# Shaping an antibody against a DUF7660 protein

A tryptophan sits among the helices of the target, a DUF7660 domain-containing protein from Gammaproteobacteria, with greasy side chains and acidic residues close by. An antibody Fv was edited against this site, each round starting from the best design so far, the incumbent. Every structure and every effect on binding here was predicted by computer, and none was measured.

Target: MERDVIRREVKSKDDFICFLTALMSDLQAHPDSWKNTDLTSFLRAMSSWVEDMGSFYLDESGNQKDITWQVFADMLSIARVYE

Starting antibody: VH: EVQLQQSGAELVKPGASVKLSCTASGFTSNSNVMHWVKQRPEQGLEWIGRISLRSGRTKYDPKFQGKATITADTSSNTAYLQLSSLTSEDTAVYYCARLFPFDYWGQGTTLTVSS VL: DIVLTQSQKFMSTSVGDRVSVTCKASQNLFGFLAWYQQKPGQSPKALIYSASTRYSGVPDRFTGSGSGTDFTLTISNVQSEDLAEYFCQQAFFYPSTFGGGTKLEIK

In silico complex, binder last:
Amino acid sequence: MERDVIRREVKSKDDFICFLTALMSDLQAHPDSWKNTDLTSFLRAMSSWVEDMGSFYLDESGNQKDITWQVFADMLSIARVYE
Amino acid sequence: EVQLQQSGAELVKPGASVKLSCTASGFTSNSNVMHWVKQRPEQGLEWIGRISLRSGRTKYDPKFQGKATITADTSSNTAYLQLSSLTSEDTAVYYCARLFPFDYWGQGTTLTVSS
Amino acid sequence: DIVLTQSQKFMSTSVGDRVSVTCKASQNLFGFLAWYQQKPGQSPKALIYSASTRYSGVPDRFTGSGSGTDFTLTISNVQSEDLAEYFCQQAFFYPSTFGGGTKLEIK
Repeated sequence: MERDVIRREVKSKDDFICFLTALMSDLQAHPDSWKNTDLTSFLRAMSSWVEDMGSFYLDESGNQKDITWQVFADMLSIARVYE
Repeated sequence: EVQLQQSGAELVKPGASVKLSCTASGFTSNSNVMHWVKQRPEQGLEWIGRISLRSGRTKYDPKFQGKATITADTSSNTAYLQLSSLTSEDTAVYYCARLFPFDYWGQGTTLTVSS
Repeated sequence: DIVLTQSQKFMSTSVGDRVSVTCKASQNLFGFLAWYQQKPGQSPKALIYSASTRYSGVPDRFTGSGSGTDFTLTISNVQSEDLAEYFCQQAFFYPSTFGGGTKLEIK
């Protein structure tokens, strides 16, 4: 369930809407699989992930890589469990 | 040219402390996150911890709590690893590395703790 | 802590061969596994992140695969300069951990 959401292809606006719906349903069905269940801890996890995992978001010169629908979906999926 | 330059080899006595350095150059971003990794032949690679040069926030492997202190000087893009109460178990090569997953590694600093 | 097991400590191969280095995790990594190459006397160099994505400048003959707990680094058309030790790393779960390494020898 959470595993399906983490690696789901998200290539479009419509894919992203479906991804968000699946993410909400996963929280309702499997709350014990989430480490970050309140808004503050979820946002903190997302912030910490983006800071820590710079190789996903910066090129060799330190310039920001493009943010795609998939990149955004991955951030949200990761924020469920990232510490 | 992108480079992580580490301080030179250290020979120290048990019980002492040492401070190793790692300076990043050739990067155009001030958002570096610097990590420290210990390498011993029989124990392999061990992640020590990291520091954000932007925020100063640190994380440590619990095994290195109390042994290692990671600090930084953001104006010089330099991270430091201080190791305290040295024993022979601290003899190793210490690497700094940038970001997660690591895209660049420093050249390594050999620390020898000997009576 | 997440344990990464590289079951083969030593492997021997010949130029032109295809060799696979394995890494097994004690729990699901959700694809967040990296591979590094360390040649004798040198610091490690980045090869692969997110299980299968090559870093810039890494030759196409290096491919990463796997998911869940089972990951593989495959080197096709092995070259003499591929003599090195190969490590897997997970950086997703705290604390970050490494595999024990696999030394590749070229006959």

Antibody residues are labelled heavy or light and numbered sequentially along each chain, not by an antibody scheme. Unlabelled residues belong to the target.

## Round 1: heavy R57H/D103L

Heavy R57, in CDR-H2, formed a salt bridge with target E51, while heavy D103, in CDR-H3, grazed S55. Predicted affinity was essentially unchanged, and the starting design stayed. The histidine gave up the bridge and the leucine settled against E60, so loss and gain may have cancelled.

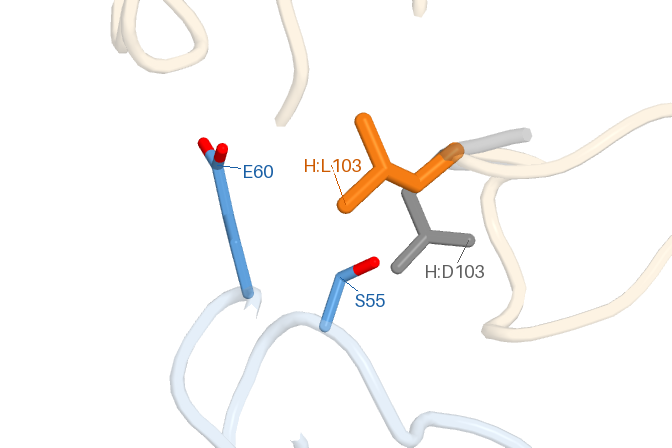
Heavy D103L near target S55 and E60, with the old side chain gray, the new one orange and target residues blue. These views use one predicted model apiece and draw its polar contacts as dashes; the description keeps to bonds found in a majority of the models.

## Round 2: heavy P101Y, light Y94R

Heavy P101, in CDR-H3, lay against F56 and hydrogen-bonded to S55 through its backbone; light Y94, in CDR-L3, had no lasting contact. The modelled interaction got stronger, and this became the incumbent. In a shifted pose, the tyrosine covered both M53 and F56, while the arginine only brushed E83. A broad ring plausibly suits that hydrophobic pair, though neither edit was tested alone.

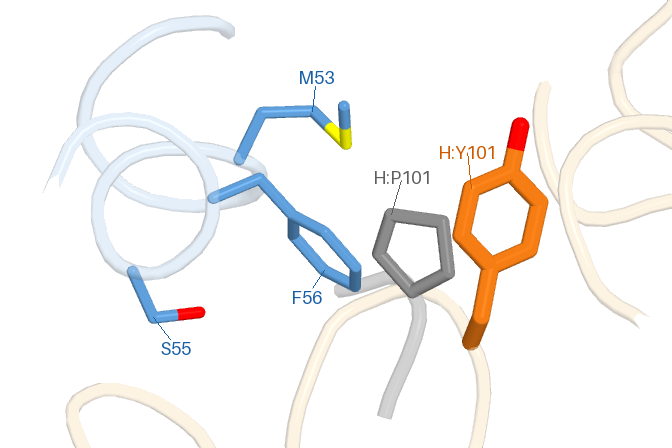
Heavy P101Y with target M53, S55 and F56.

## Round 3: heavy Y101I, light Y49S

Heavy Y101 rested on M53 and F56, and the framework residue light Y49 also met F56. Predicted affinity was lower, so both tyrosines stayed. The isoleucine merely skimmed S55 and L58, and the serine lost contact, probably leaving F56 poorly covered.

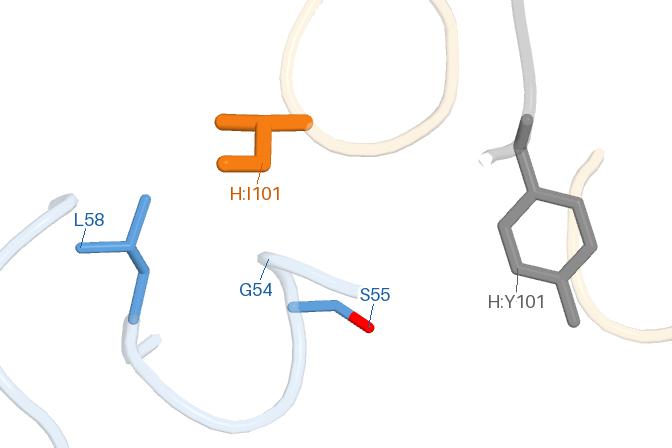
Heavy Y101I with target G54, S55 and L58, the old binder overlaid on the new pose.

## Round 4: heavy Y101I, light F30E

The same replacement of heavy Y101 was paired with one at light F30, in CDR-L1, which grazed R7. The pair was expected to reduce affinity and was dropped. The pose moved and the glutamate bridged to R80, but the isoleucine again missed M53, hinting that the ring's reach mattered.

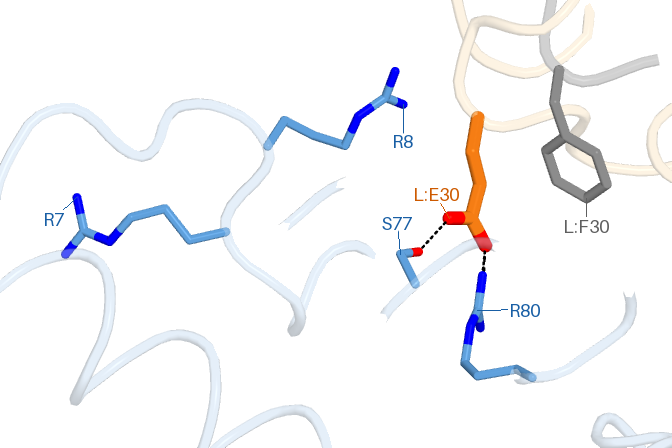
Light F30E with target R7, R8, S77 and R80.

## Round 5: light F92Y/R94F

In CDR-L3, light F92 nestled against W49, I78, V81 and Y82, and light R94 brushed E83. Predicted affinity was higher, and both edits were carried forward. The tyrosine kept I78 and V81 and added a hydrogen bond to R80; the phenylalanine found no consistent partner. As the pose shifted, CDR-H2 lost bonds to E51, but heavy K59 bridged to E83 and heavy R98 bonded to S55. A ring with a polar tip may suit this boundary between greasy and charged surface.

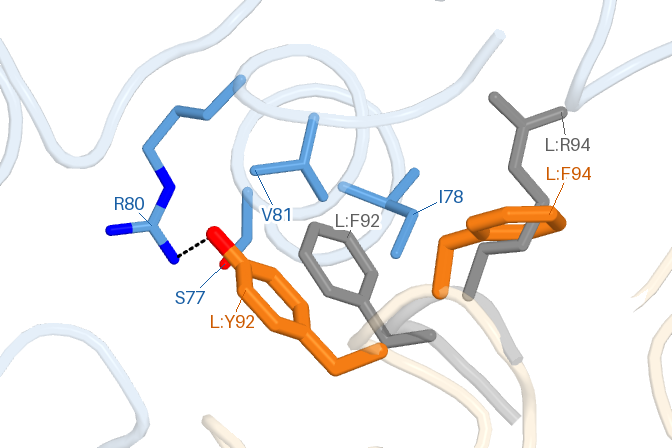
Light F92Y/R94F with target S77, I78, R80 and V81, the old binder overlaid on the new pose.

## Round 6: heavy V33N/F100Y, light F30M

Heavy V33, in CDR-H1, touched D52. Heavy F100, in CDR-H3, sat among W49, M53, I78 and Y82, and light F30 now lay against I6 and R80. The modelled interaction got much weaker, and the incumbent held. The asparagine stayed on D52, but the tyrosine lost I78 and Y82, and the methionine lost R80. A hydroxyl may fit poorly in the hydrophobic pocket around heavy F100.

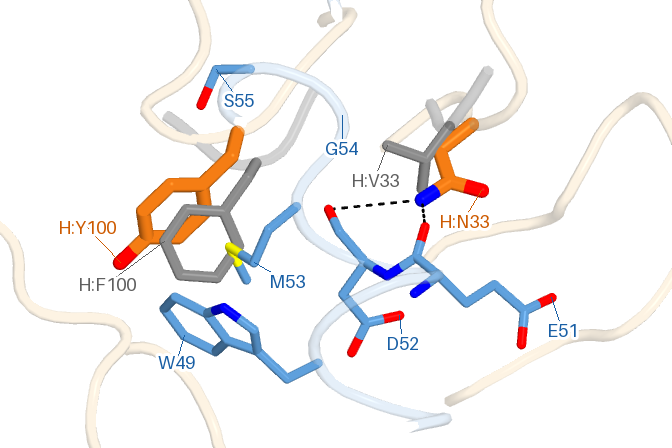
Heavy V33N/F100Y with target W49, D52 and M53, the old binder overlaid on the new pose.

## Round 7: heavy V33N, light F30M/S96T

Heavy V33, on D52, and light F30, on I6 and R80, were changed alongside light S96, a CDR-L3 residue without steady contacts. Predicted affinity was far lower, and nothing was kept. New hydrogen bonds reached D52 and R8, and the threonine stayed idle, but the pose shifted and heavy L99 left M53 and F56. The polar gains apparently did not repay the lost packing.

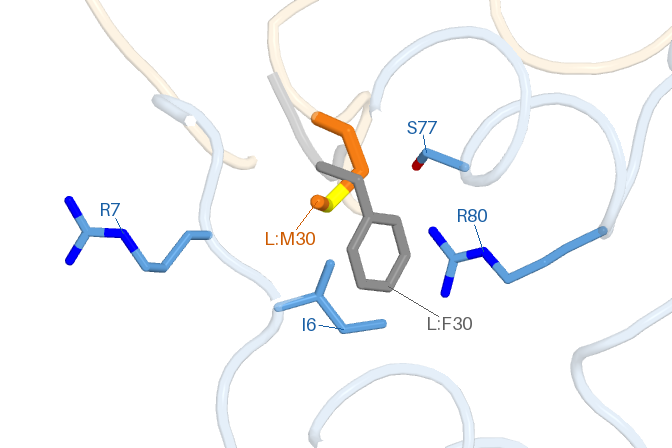
Light F30M with target I6, R7, S77 and R80.

## Round 8: heavy F100W, light G31N/Y92F

Heavy F100 filled the pocket by W49, light Y92 bonded to R80, and light G31, in CDR-L1, had no regular partner. These edits were expected to reduce affinity sharply and were discarded. The antibody could not be placed reliably, so crowding by tryptophan and loss of the hydroxyl are only guesses.

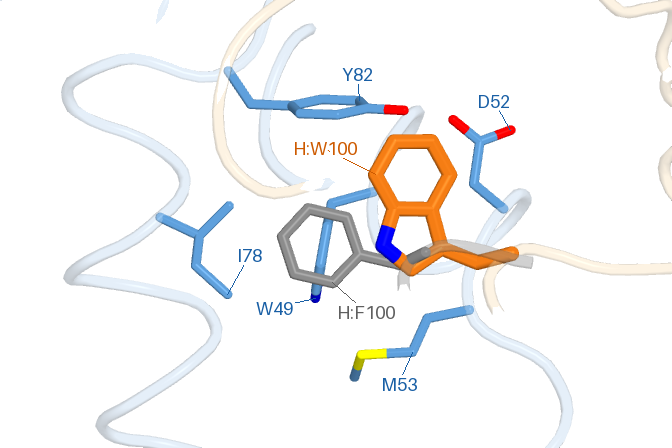
Heavy F100W with target W49, M53, I78 and Y82.

## Round 9: heavy V33E/L99Y, light F30W

Heavy V33 touched D52, heavy L99 in CDR-H3 spanned M53, G54 and F56, and light F30 met I6 and R80. Predicted affinity was much lower, leaving the incumbent in place. No dependable pose emerged, although a glutamate beside D52 would invite repulsion.

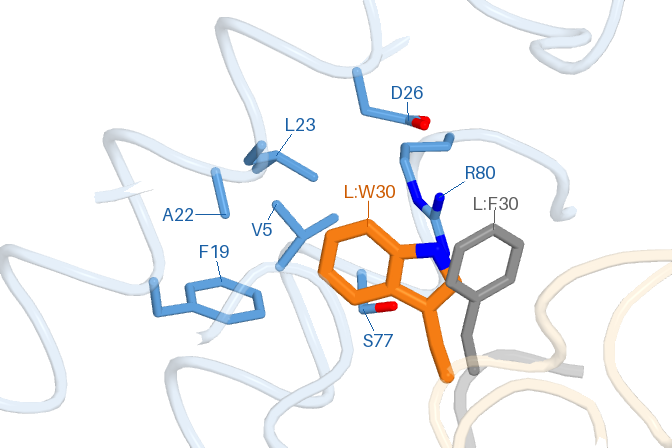
Light F30W with target F19, L23, S77 and R80.

## Round 10: light F32K/Y49L

Light F32, in CDR-L1, lay across D74, S77 and I78, and light Y49 leaned on F56. The modelled interaction got far weaker, so both rings stayed. The leucine kept F56 and the lysine bridged to D74, but it left S77 and I78 as the pose moved. An ion pair was probably a poor exchange for a ring's flat face.

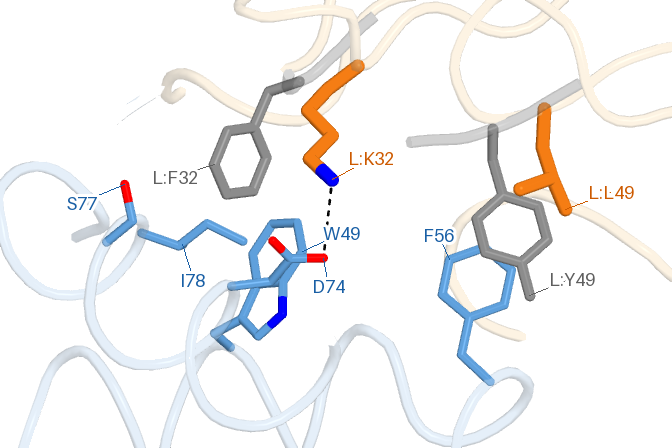
Light F32K/Y49L with target F56, D74, S77 and I78.

## Round 11: heavy S29A/R50D/F100R

Heavy S29, in CDR-H1, had no firm contact, heavy R50, in CDR-H2, skirted D52, Y82 and E83, and heavy F100 occupied its pocket. Predicted affinity was far lower, and the variant was set aside. In the altered pose, the aspartate sat near the like-charged D52, and the arginine missed I78 and Y82. Both charges looked misplaced; the alanine stayed uninvolved.

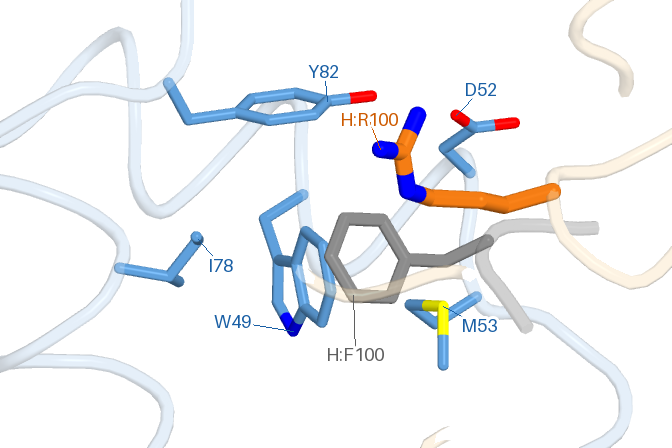
Heavy F100R with target W49, D52, M53, I78 and Y82.

## Round 12: heavy N32D/V33H, light F30L

Heavy N32, in CDR-H1, lacked a stable partner, heavy V33 touched D52, and light F30 met I6 and R80. The combination was expected to reduce affinity greatly and was not kept. Its pose was too uncertain to explain why, though added acid and bulk near D52 are candidates.

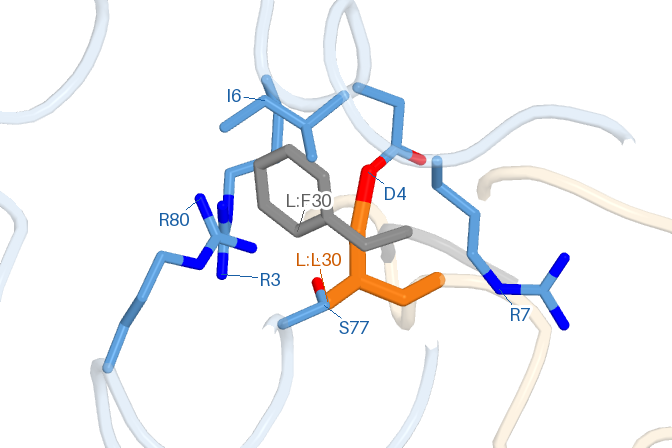
Light F30L with target I6, R7, S77 and R80.

## Round 13: heavy R57N/D103Y, light S56K

Heavy R57 now bridged to D52, heavy D103 touched F56, and light S56, in CDR-L2, grazed E60. The modelled interaction got much weaker, and the incumbent remained. No trustworthy pose was found. Removing the arginine may have contributed, but round 1 had tolerated its loss in an earlier pose.

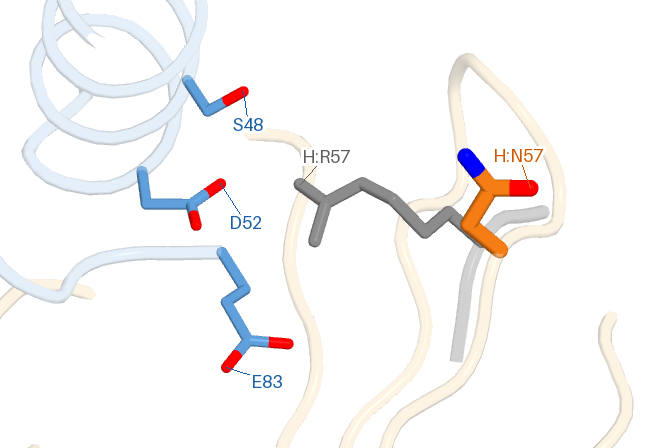
Heavy R57N with target S48, D52 and E83, the variant overlaid on the earlier design's pose.

## Round 14: heavy L99N/F100Y/Y101P

These consecutive CDR-H3 residues all touched M53 and together covered W49, F56, I78 and Y82. Predicted affinity was much lower, so the loop stayed as it was. The pose shifted: the asparagine kept only G54, the tyrosine lost W49, I78 and Y82, and the proline returned to S55 and F56. The hydrophobic centre of the interface seemed to have thinned.

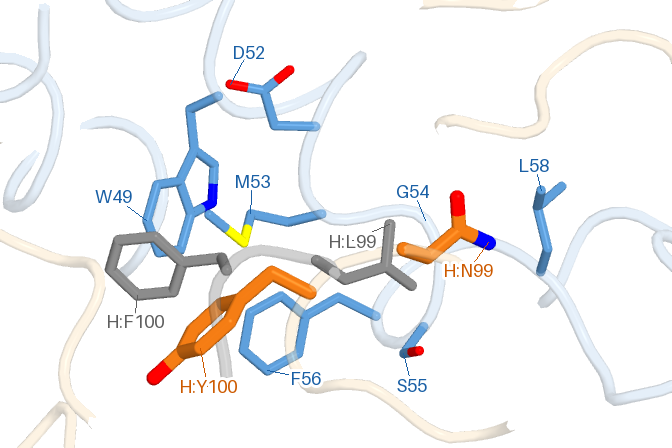
Heavy L99N/F100Y with target W49, M53, G54 and F56.

## Round 15: heavy R50K, light G31E

Heavy R50 lightly touched D52, Y82 and E83, while light G31 made no persistent contact. The modelled interaction got weaker, and neither edit survived. Yet the lysine bridged to D52 and bonded to Y82 and E83, and the glutamate bridged to R7. Those gains do not explain the result; losses elsewhere might, including heavy L99 from M53 and light F30 from R80.

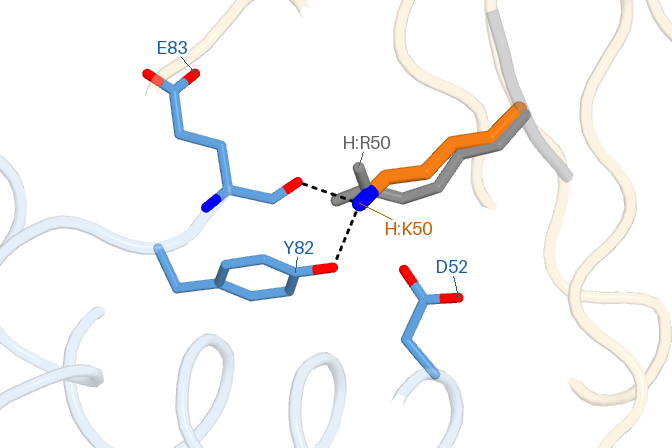
Heavy R50K with target D52, Y82 and E83, the old binder overlaid on the new pose.

## Round 16: heavy F100R, light F30M

Heavy F100 lay among W49, M53, I78 and Y82, and light F30 against I6 and R80. The pair was expected to reduce affinity steeply and was dropped. The arginine kept much of the pocket but lost I78, and the methionine again lost R80. Burying a charge was probably costly, though either edit could be responsible.

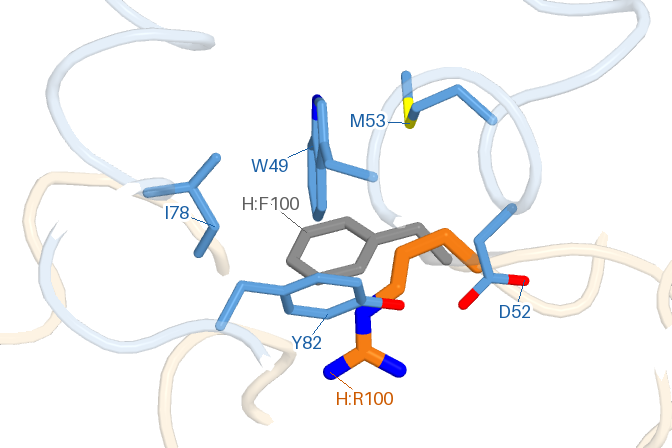
Heavy F100R with target W49, D52, M53, I78 and Y82.

## Round 17: heavy R98A, light S50T

Heavy R98, at the base of CDR-H3, hydrogen-bonded to S55, and light S50, in CDR-L2, brushed D74. Predicted affinity was far lower, and the incumbent stood. The pose was unreliable, leaving the cause open; an arginine here often supports the loop's shape as well.

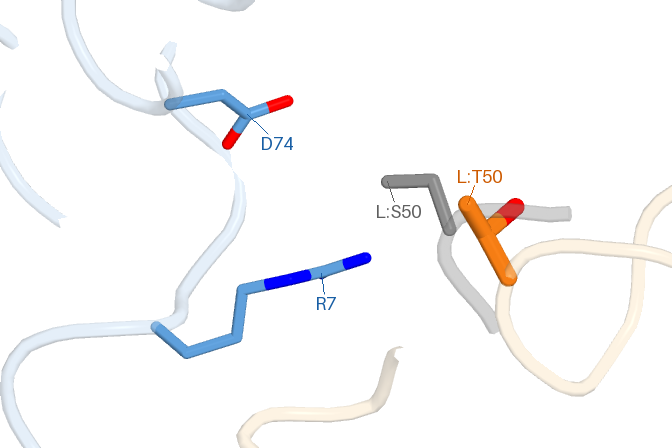
Light S50T with target R7 and D74.

## Round 18: heavy V33A, light F30Y/S52T

Heavy V33 touched D52, light F30 met I6 and R80, and light S52, in CDR-L2, had no settled contact. The edits were expected to enhance affinity greatly, and all were kept. The tyrosine held I6 and R80, and the threonine remained idle. The alanine still touched D52 and added a backbone-to-backbone hydrogen bond with it, while heavy S31 and N32 gained bonds to the backbone of G54, and heavy N32 to that of S55. The smaller side chain may have let CDR-H1 approach more closely, although no variant isolated it.

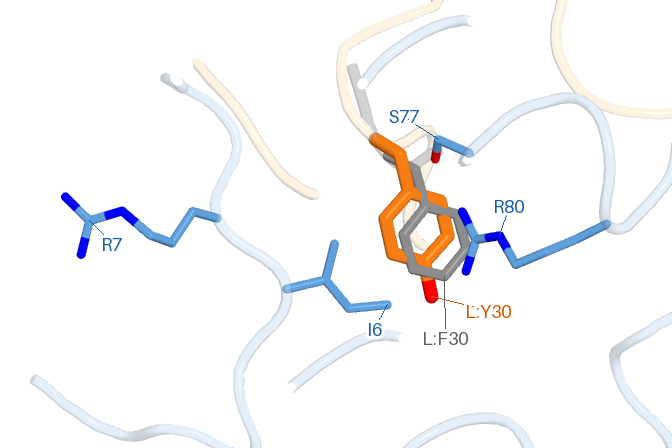
Light F30Y with target I6, R7, S77 and R80.

## What this target wants

Round 18 gave the best design, carrying heavy V33A/P101Y and light F30Y/S52T/F92Y/Y94F. Its modelled interface was confident, and its predicted affinity far higher than at the start.

Final antibody: VH: EVQLQQSGAELVKPGASVKLSCTASGFTSNSNAMHWVKQRPEQGLEWIGRISLRSGRTKYDPKFQGKATITADTSSNTAYLQLSSLTSEDTAVYYCARLFYFDYWGQGTTLTVSS VL: DIVLTQSQKFMSTSVGDRVSVTCKASQNLYGFLAWYQQKPGQSPKALIYSATTRYSGVPDRFTGSGSGTDFTLTISNVQSEDLAEYFCQQAYFFPSTFGGGTKLEIK

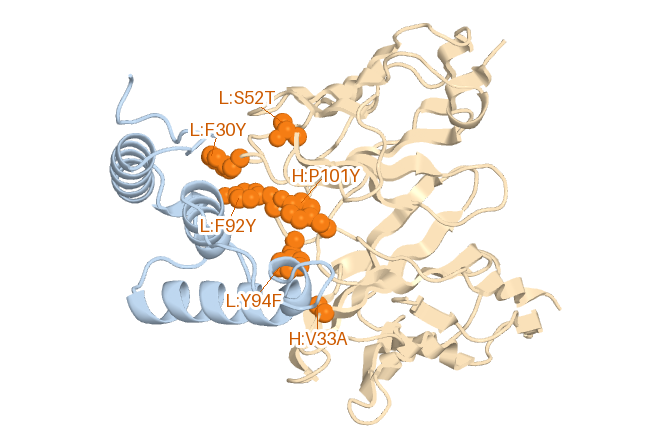
The final complex, with the target pale blue, the binder pale orange and side chains that differ from the start as orange spheres.

The predictions favored a hydrophobic centre: phenylalanine at heavy 100 against W49, M53 and Y82, with leucine at heavy 99 and tyrosine at heavy 101 over M53 and F56. Light-chain rings extended it, with light Y49 on F56, light F32 on I78, and tyrosines at light 30 and 92 beside R80. At the polar rim, they favored a small residue at heavy 33, heavy R98 on S55, and basic heavy R50, R57 and K59 facing E51, D52 and E83.

Because edits always came in groups, single-position lessons remain inferences. The predictions argued against larger or more polar residues at heavy 33 and 100, acids near D52, and trading aromatic packing for salt bridges.